Scientist: The target is acetaldehyde dehydrogenase: MVDTVIATPEAEALIQRLIAQHGPVMFFLSGGCCEGSAPNCYPRGEFVVGPADILLGQIAASPFYISRSQYEFSKHTQLIIDVVPGRGGMFSLEGPEGYSFHLRSRLFTDEEIAELFP

The starting nanobody, numbered sequentially along its chain, is: EVQLLESGGGEVQPGGSLRLSCAASGFTISSDPMSWYRQAPGKQREWVSVINDKGSAYYAESVKGRFTISRDNAKNTLYLQMSSLRAEDTAVYYCAKLDYPPFPGSPTYWGQGTLVTVKP

Computed backbone of the complex, before any changes:
Amino acid sequence: MVDTVIATPEAEALIQRLIAQHGPVMFFLSGGCCEGSAPNCYPRGEFVVGPADILLGQIAASPFYISRSQYEFSKHTQLIIDVVPGRGGMFSLEGPEGYSFHLRSRLFTDEEIAELFP
Amino acid sequence: EVQLLESGGGEVQPGGSLRLSCAASGFTISSDPMSWYRQAPGKQREWVSVINDKGSAYYAESVKGRFTISRDNAKNTLYLQMSSLRAEDTAVYYCAKLDYPPFPGSPTYWGQGTLVTVKP
């Protein structure tokens, strides 16, 4: 089955370091087109996932959640989590390291759409 | 150069215990986060535990309460004490060193792995 969310090698390396510093983590991508362009990374168990939020998949062995509104906007795209220099989102764990997670996406092919939405 | 050599794997019955060792060379083991990962046949490598440079330890939920990570700075060696072993713990266990500071492309250094088999 095609992955709905993946991480670049650089993002995976940063996530491994965040786990070393903070323990298990999780990701959340909220709604809104422009402000939802970067997922936040939180310690697992400290962020309360709402009943409408969707577990989209895993990156670097860490669960990746998405709000329903953002899912409806992006469900036909593969989300690709990258990292760039930056300060990260407020309360997102990567900021003190001098980096920010960065969202990229690509449209699924027709074949992938058929597999995901039979 | 950084080298990591795992040992202590073997066969054990369910409920048994094993202690894995990871002998480190080329760096001081207390200066960087050190981690254990495992990979079962046909599965992706999964994180097991980490001890950071300040001595705090964290565990995957599946092993919490059963595994203990530690290090002996005098021997420059990382340990994983495994107890209450289950069949699902069967995997090759890898020691890993995480570099500081993190930047895109920072290497993770891996050992060769040591096989743990939990027999029925």

Colleague: Every structure and change in binding here is computed by a model, not measured.

Scientist: What do L98->I and F103->V do in the binder's CDR3?

Colleague: The mutant comes out behind in the prediction. Originally L98 rests against target Q16 and F103 against target Y99. With the two beta-branched replacements, no reliable binding pose emerges, so the starting design remains the incumbent.

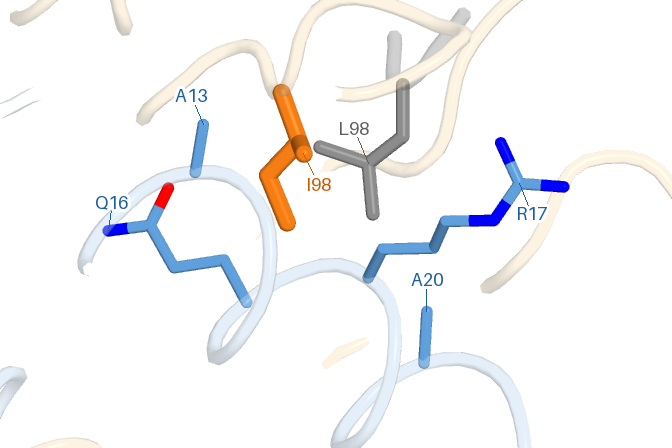
L98->I near target A13, Q16, R17 and A20, with the old side chain gray, the new one orange and target residues blue. In every panel, a dashed line is a polar contact in that particular model; some don't hold up in repeat predictions, and the text doesn't count them.

Scientist: And L98->I with G105->S?

Colleague: That pair is predicted to be harmful too. Binder G105 only grazes target E10, and serine would restrict the loop's flexibility, but the mutant's placement is too uncertain to reveal a cause.

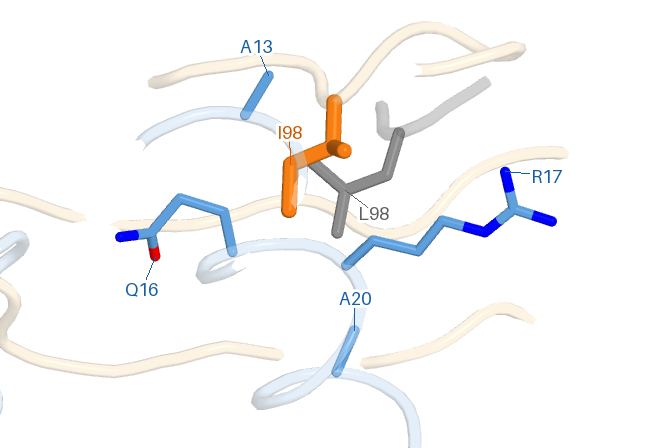
L98->I beside target A13, Q16, R17 and A20.

Scientist: What about Y100->T, P101->G and G105->S, all in CDR3?

Colleague: This mutant comes out ahead in the prediction and becomes the incumbent. Binder position 100 gives up its hydrogen bond to target Q21, but the G101 backbone and S105 both form hydrogen bonds to target R17. Binder F103 gains packing against target E10, A13 and L14, while binder P102 and P104 lose contacts. Trading rigid proline for glycine may let the loop settle around the arginine, though no substitution is tested alone.

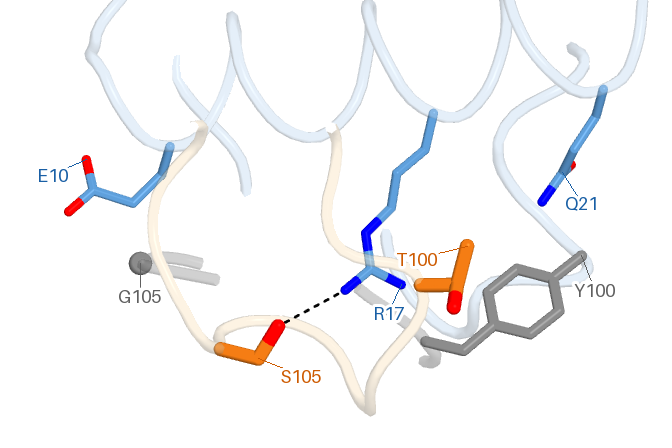
Y100->T and G105->S with target E10, R17 and Q21.

Scientist: From there, how do Y58->V, F103->M and T108->R fare?

Colleague: They are predicted to be very harmful, leaving no dependable pose. In the incumbent, Y58 of CDR2 lies across target H22, G23 and P24, F103 contacts a patch including target L14, V83 and Y99, and T108 hydrogen-bonds to target Q16. Removing two aromatic rings and adding a long, charged side chain could disturb all three sites.

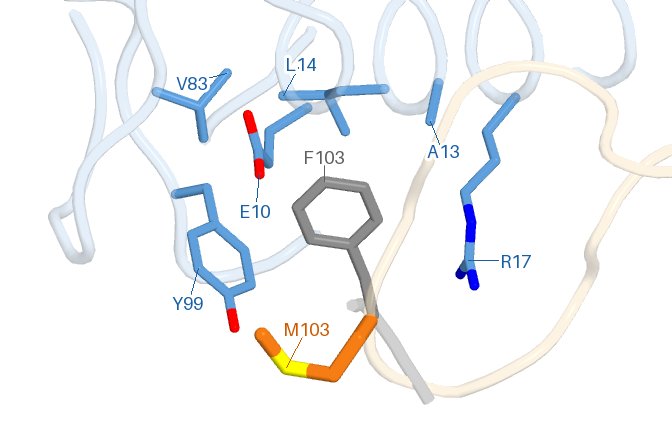
F103->M, overlaid on the incumbent's pose, among target E10, A13, L14, R17, V83 and Y99.

Scientist: Suppose the substitutions are Y58->E and G101->N.

Colleague: The mutant falls far behind in the prediction and cannot be placed reliably. Glutamate puts a charge where the ring covers target H22 through P24, and asparagine may disfavor the backbone shape that lets G101 bond to target R17.

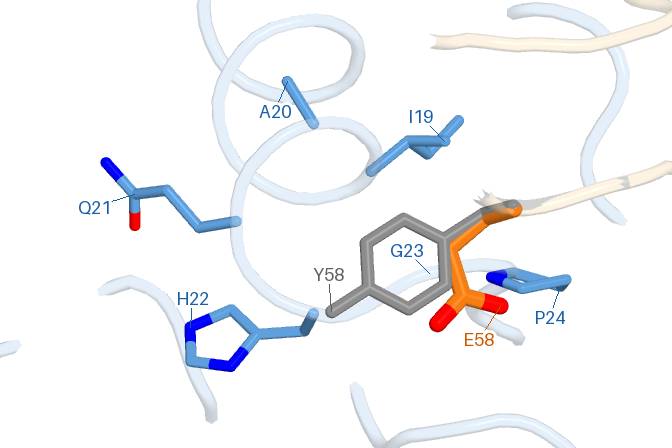
Y58->E, overlaid on the incumbent's pose, beside target I19 through P24.

Scientist: What happens with P33->T in CDR1, plus L98->V?

Colleague: Together they are predicted to be harmful. Binder P33 sits against target A20 and L98 against target Q16, on the same helix. A more polar residue and a shorter one might cover that helix less well, but there is no trustworthy pose to check.

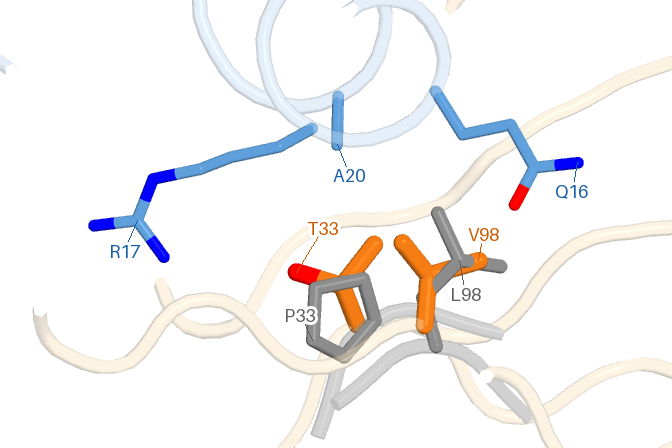
L98->V and P33->T with target Q16, R17 and A20.

Scientist: How about I29->V, A57->T, L98->I and F103->V?

Colleague: That mutant comes out far ahead in the prediction, and all four substitutions carry forward. Where L98 meets only target Q16, I98 packs against target Q16, R17 and A20. V103 gives up the phenylalanine's broad contacts, yet binder P104 now leans on target R17, and framework Q44 packs against and hydrogen-bonds to target Q58. Binder positions 29 and 57 make no lasting contact before or after.

The same substitutions at 98 and 103 are predicted to be harmful in the starting design. Their effect therefore seems to depend on the remodelled CDR3, or on the accompanying changes at 29 and 57.

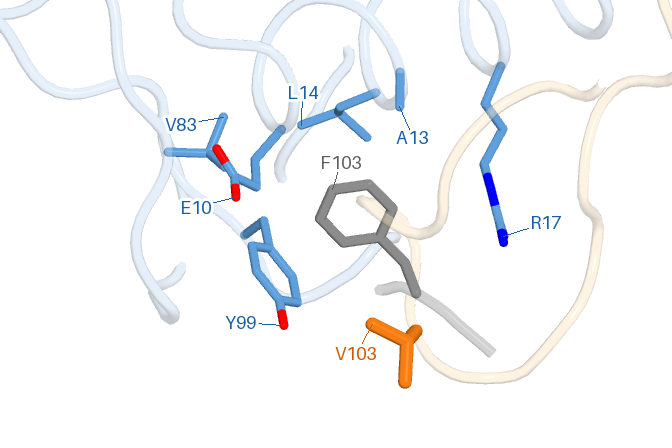
F103->V among target E10, A13, L14, R17, V83 and Y99.

Scientist: What do T100->P, S105->G, S106->D and P107->Y do to this incumbent?

Colleague: They put it far behind in the prediction, without a credible pose. Binder S105 rests on target E10, while the other three only brush target R17 or A13. Since those contacts are light, relocating a proline and adding a glycine may act mainly through loop shape.

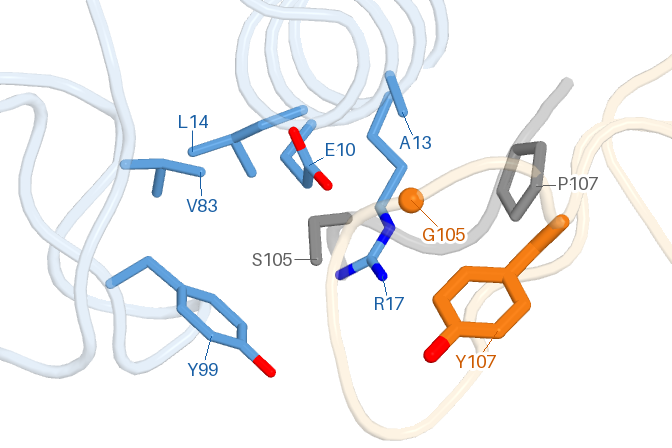
S105->G and P107->Y with target E10, A13, L14, R17, V83 and Y99.

Scientist: And Y58->G, I98->S and S105->D?

Colleague: These are predicted to be very harmful, and the binder finds no clear placement. Glycine and serine remove much of the surface that meets target H22 and G23 and the helix bearing target A20. Aspartate may also be repelled by target E10.

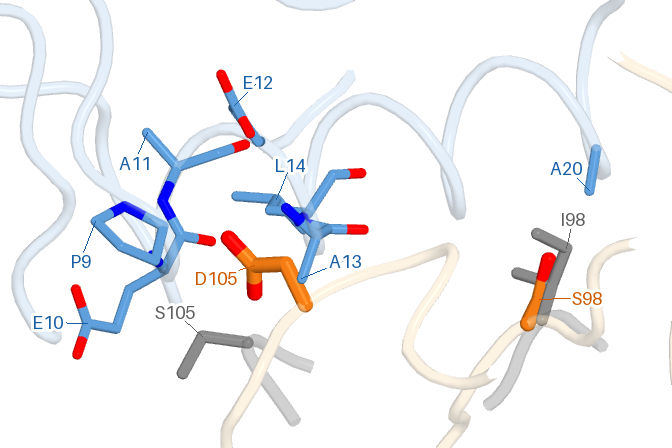
S105->D and I98->S, overlaid on the incumbent's pose, with target P9 through L14 and A20.

Scientist: What of Y58->D, I98->E and D99->L?

Colleague: The mutant lands far behind in the prediction, with its pose unresolved. Binder D99 holds target R17 through a salt bridge and a backbone hydrogen bond. Leucine cannot form that bridge, and the other substitutions put acids at packing positions, where shedding water is probably costly.

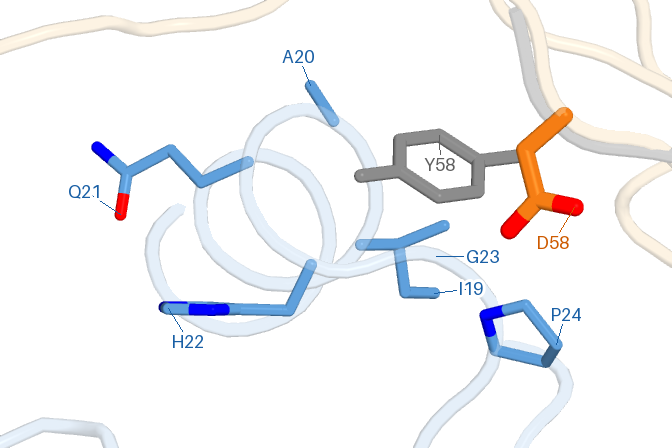
Y58->D, overlaid on the incumbent's pose, beside target I19 through P24.

Scientist: Take T57->A, I98->L, D99->N and S106->E.

Colleague: That set is predicted to be very harmful and yields no reliable complex. Asparagine keeps roughly the aspartate's shape but lacks its charge for target R17, and leucine may lose isoleucine's wider contact with the helix. Binder T57 and S106 have little or no contact to lose, though their substitutions could still matter.

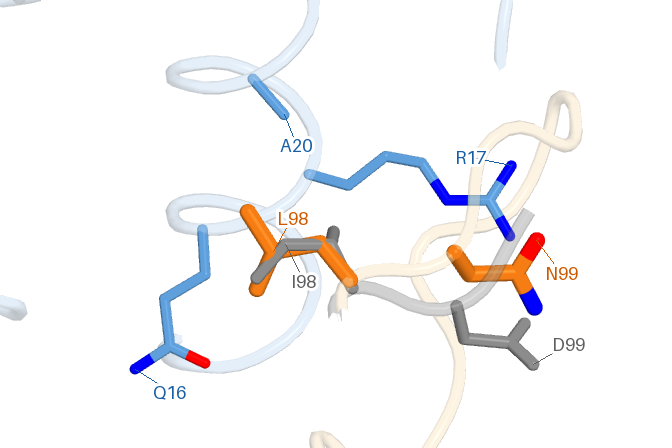
I98->L and D99->N, overlaid on the incumbent's pose, with target Q16, R17 and A20.

Scientist: What if D99->N comes with Y58->N instead?

Colleague: Again the mutant comes out far behind in the prediction, with no convincing pose. It lacks both the charge that pairs with target R17 and the ring that covers target H22 and G23. Either loss could be responsible.

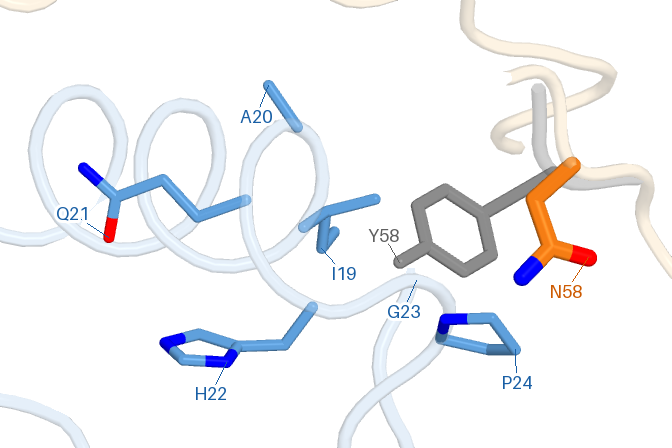
Y58->N, overlaid on the incumbent's pose, beside target I19 through P24.

Scientist: How do G101->D and P107->I compare?

Colleague: They are predicted to be very harmful. Binder D101 keeps the backbone hydrogen bond to target R17, while I107 loses proline's faint touch on target A13. The pose shifts, separating binder Q44 from target Q58 and binder I98 from target A20. Glycine and proline may help set a loop shape that supports those other contacts.

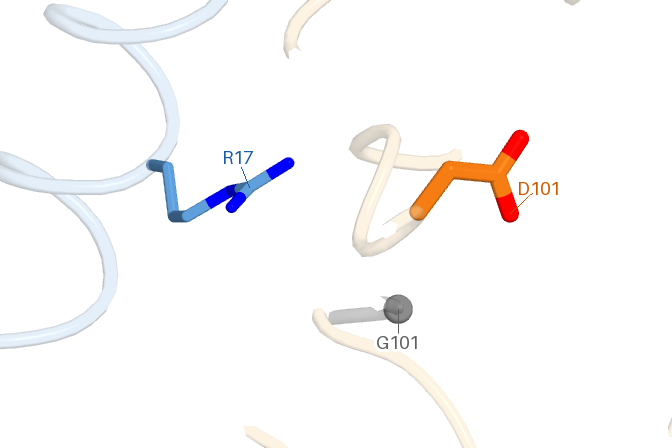
G101->D next to target R17.

Scientist: And V103->E, P104->R and T108->L?

Colleague: In the prediction this mutant is far behind, and its placement is uncertain. Binder P104 nestles against target R17, E97 and Y99, where a long arginine may fit poorly. Glutamate adds a charge next door, and leucine lacks threonine's hydroxyl for bonding to target Q16.

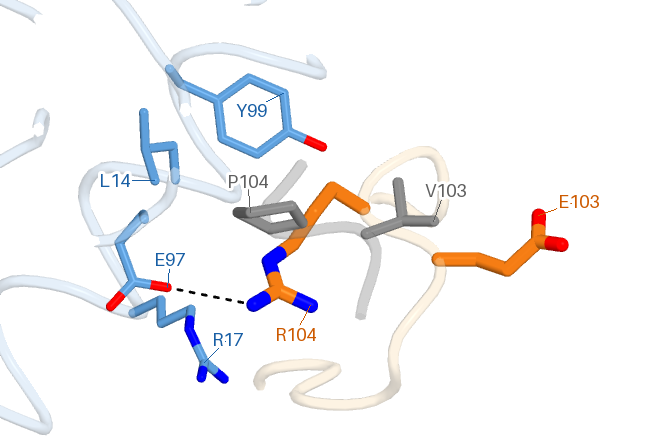
P104->R and V103->E with target L14, R17, E97 and Y99.

Scientist: What follows from S105->D with P107->Y?

Colleague: The pair is predicted to be harmful. Neither new residue holds a contact, so position 105 loses its packing against target E10, perhaps through charge repulsion. Binder V103 gains contacts with target E10 and Y99, but these apparently fail to offset I98 leaving target A20 and P104 leaving target R17 and E97.

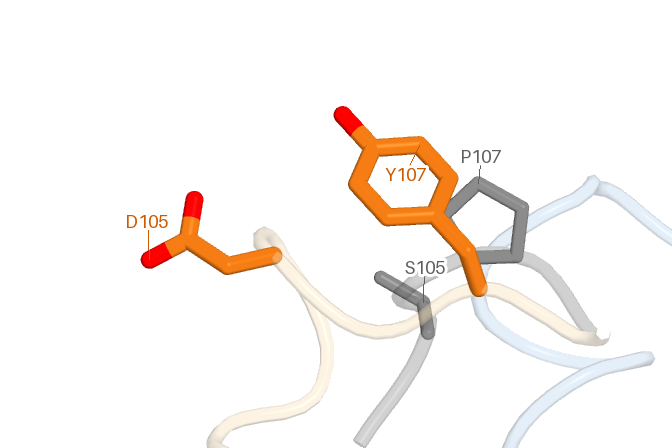
S105->D and P107->Y, with the incumbent overlaid on the mutant's pose and no target residue close enough to draw.

Scientist: What about T57->I and T108->H?

Colleague: They are predicted to be helpful, making this mutant the incumbent. Binder T108 hydrogen-bonds to target Q16, whereas H108 bonds to the backbone of target A13 and packs against both residues. Binder Q44 loses its packing on target Q58, and I98 its packing on target Q16. Histidine's polar ring plausibly suits this helix surface, although I57, which has no stable contact, could contribute indirectly.

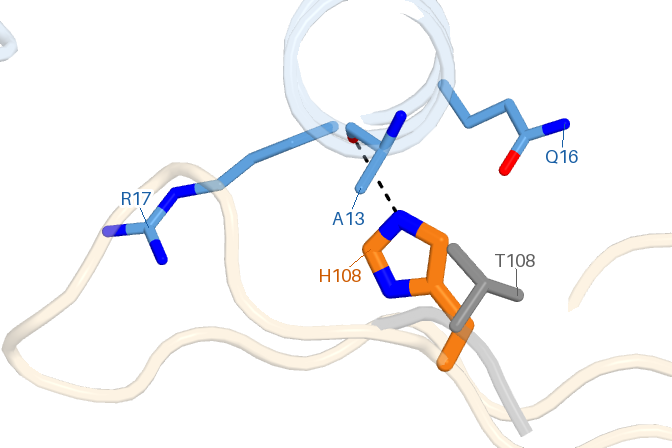
T108->H with target A13, Q16 and R17.

Scientist: How does a mutant with N52->E, D99->L and S105->N fare?

Colleague: It comes out far behind in the prediction and has no settled pose, so the incumbent stands. In the incumbent, N52 of CDR2 hydrogen-bonds to the backbone of target A20, D99 pairs with target R17, and S105 rests on target E10. Charged glutamate cannot donate a hydrogen bond as asparagine can, leucine cannot make the salt bridge, and a larger residue at 105 may crowd its site. Any of these could contribute.

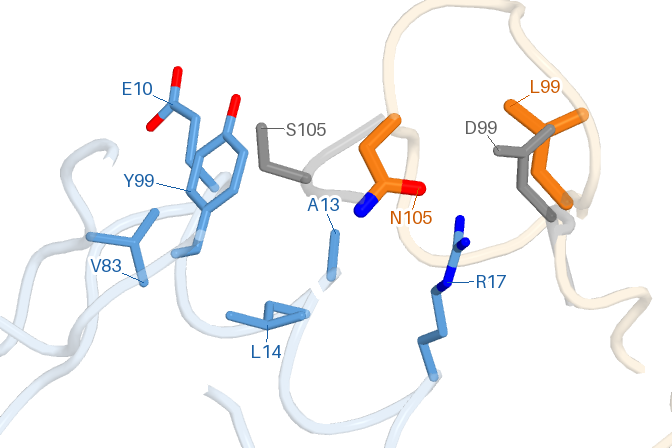
S105->N and D99->L, overlaid on the incumbent's pose, with target E10, A13, L14, R17, V83 and Y99.

Scientist: Which design is best overall?

Colleague: The incumbent, which comes out far ahead of the start in the prediction and has a confidently modelled interface. It carries I29->V, A57->I, L98->I, Y100->T, P101->G, F103->V, G105->S and T108->H.

Its sequence is: EVQLLESGGGEVQPGGSLRLSCAASGFTVSSDPMSWYRQAPGKQREWVSVINDKGSIYYAESVKGRFTISRDNAKNTLYLQMSSLRAEDTAVYYCAKIDTGPVPSSPHYWGQGTLVTVKP

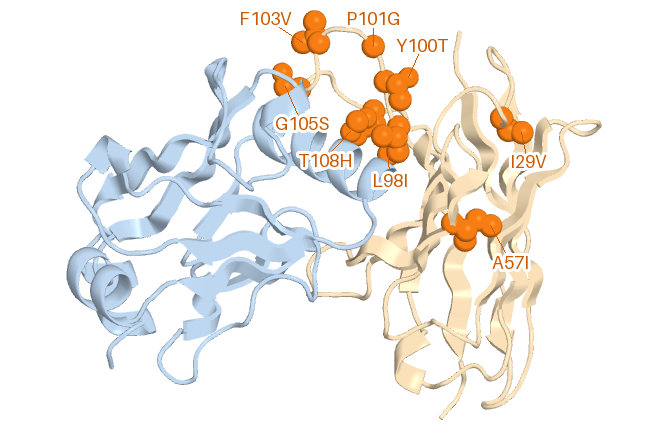
The whole final complex, with the target pale blue, the binder pale orange and side chains that differ from the start as orange spheres.

Scientist: So what does this target want from a binder?

Colleague: The predictions favor a close fit around the helix bearing target A13, Q16, R17 and A20. Target R17 is the hub, met by the binder's acidic D99, the backbone of G101, and nonpolar I98 and P104. Compact binder P33 and V50 pack against target A20 while N52 bonds to its backbone. The rings of binder H108 and W110 cover target Q16, and small, neutral S105 sits against target E10. Nearby, binder aromatics W47 and Y58 cover target I19 and H22 through P24, and polar Q44 reaches target Q58.

The predictions disfavor mutants that lose the binder's ring at 58 or charge at 99, put polar residues at 98 or aspartate at 105, or replace G101, P104 or P107. Because the substitutions come in groups, these preferences are inferences, and each is best judged in the context of the surrounding loop.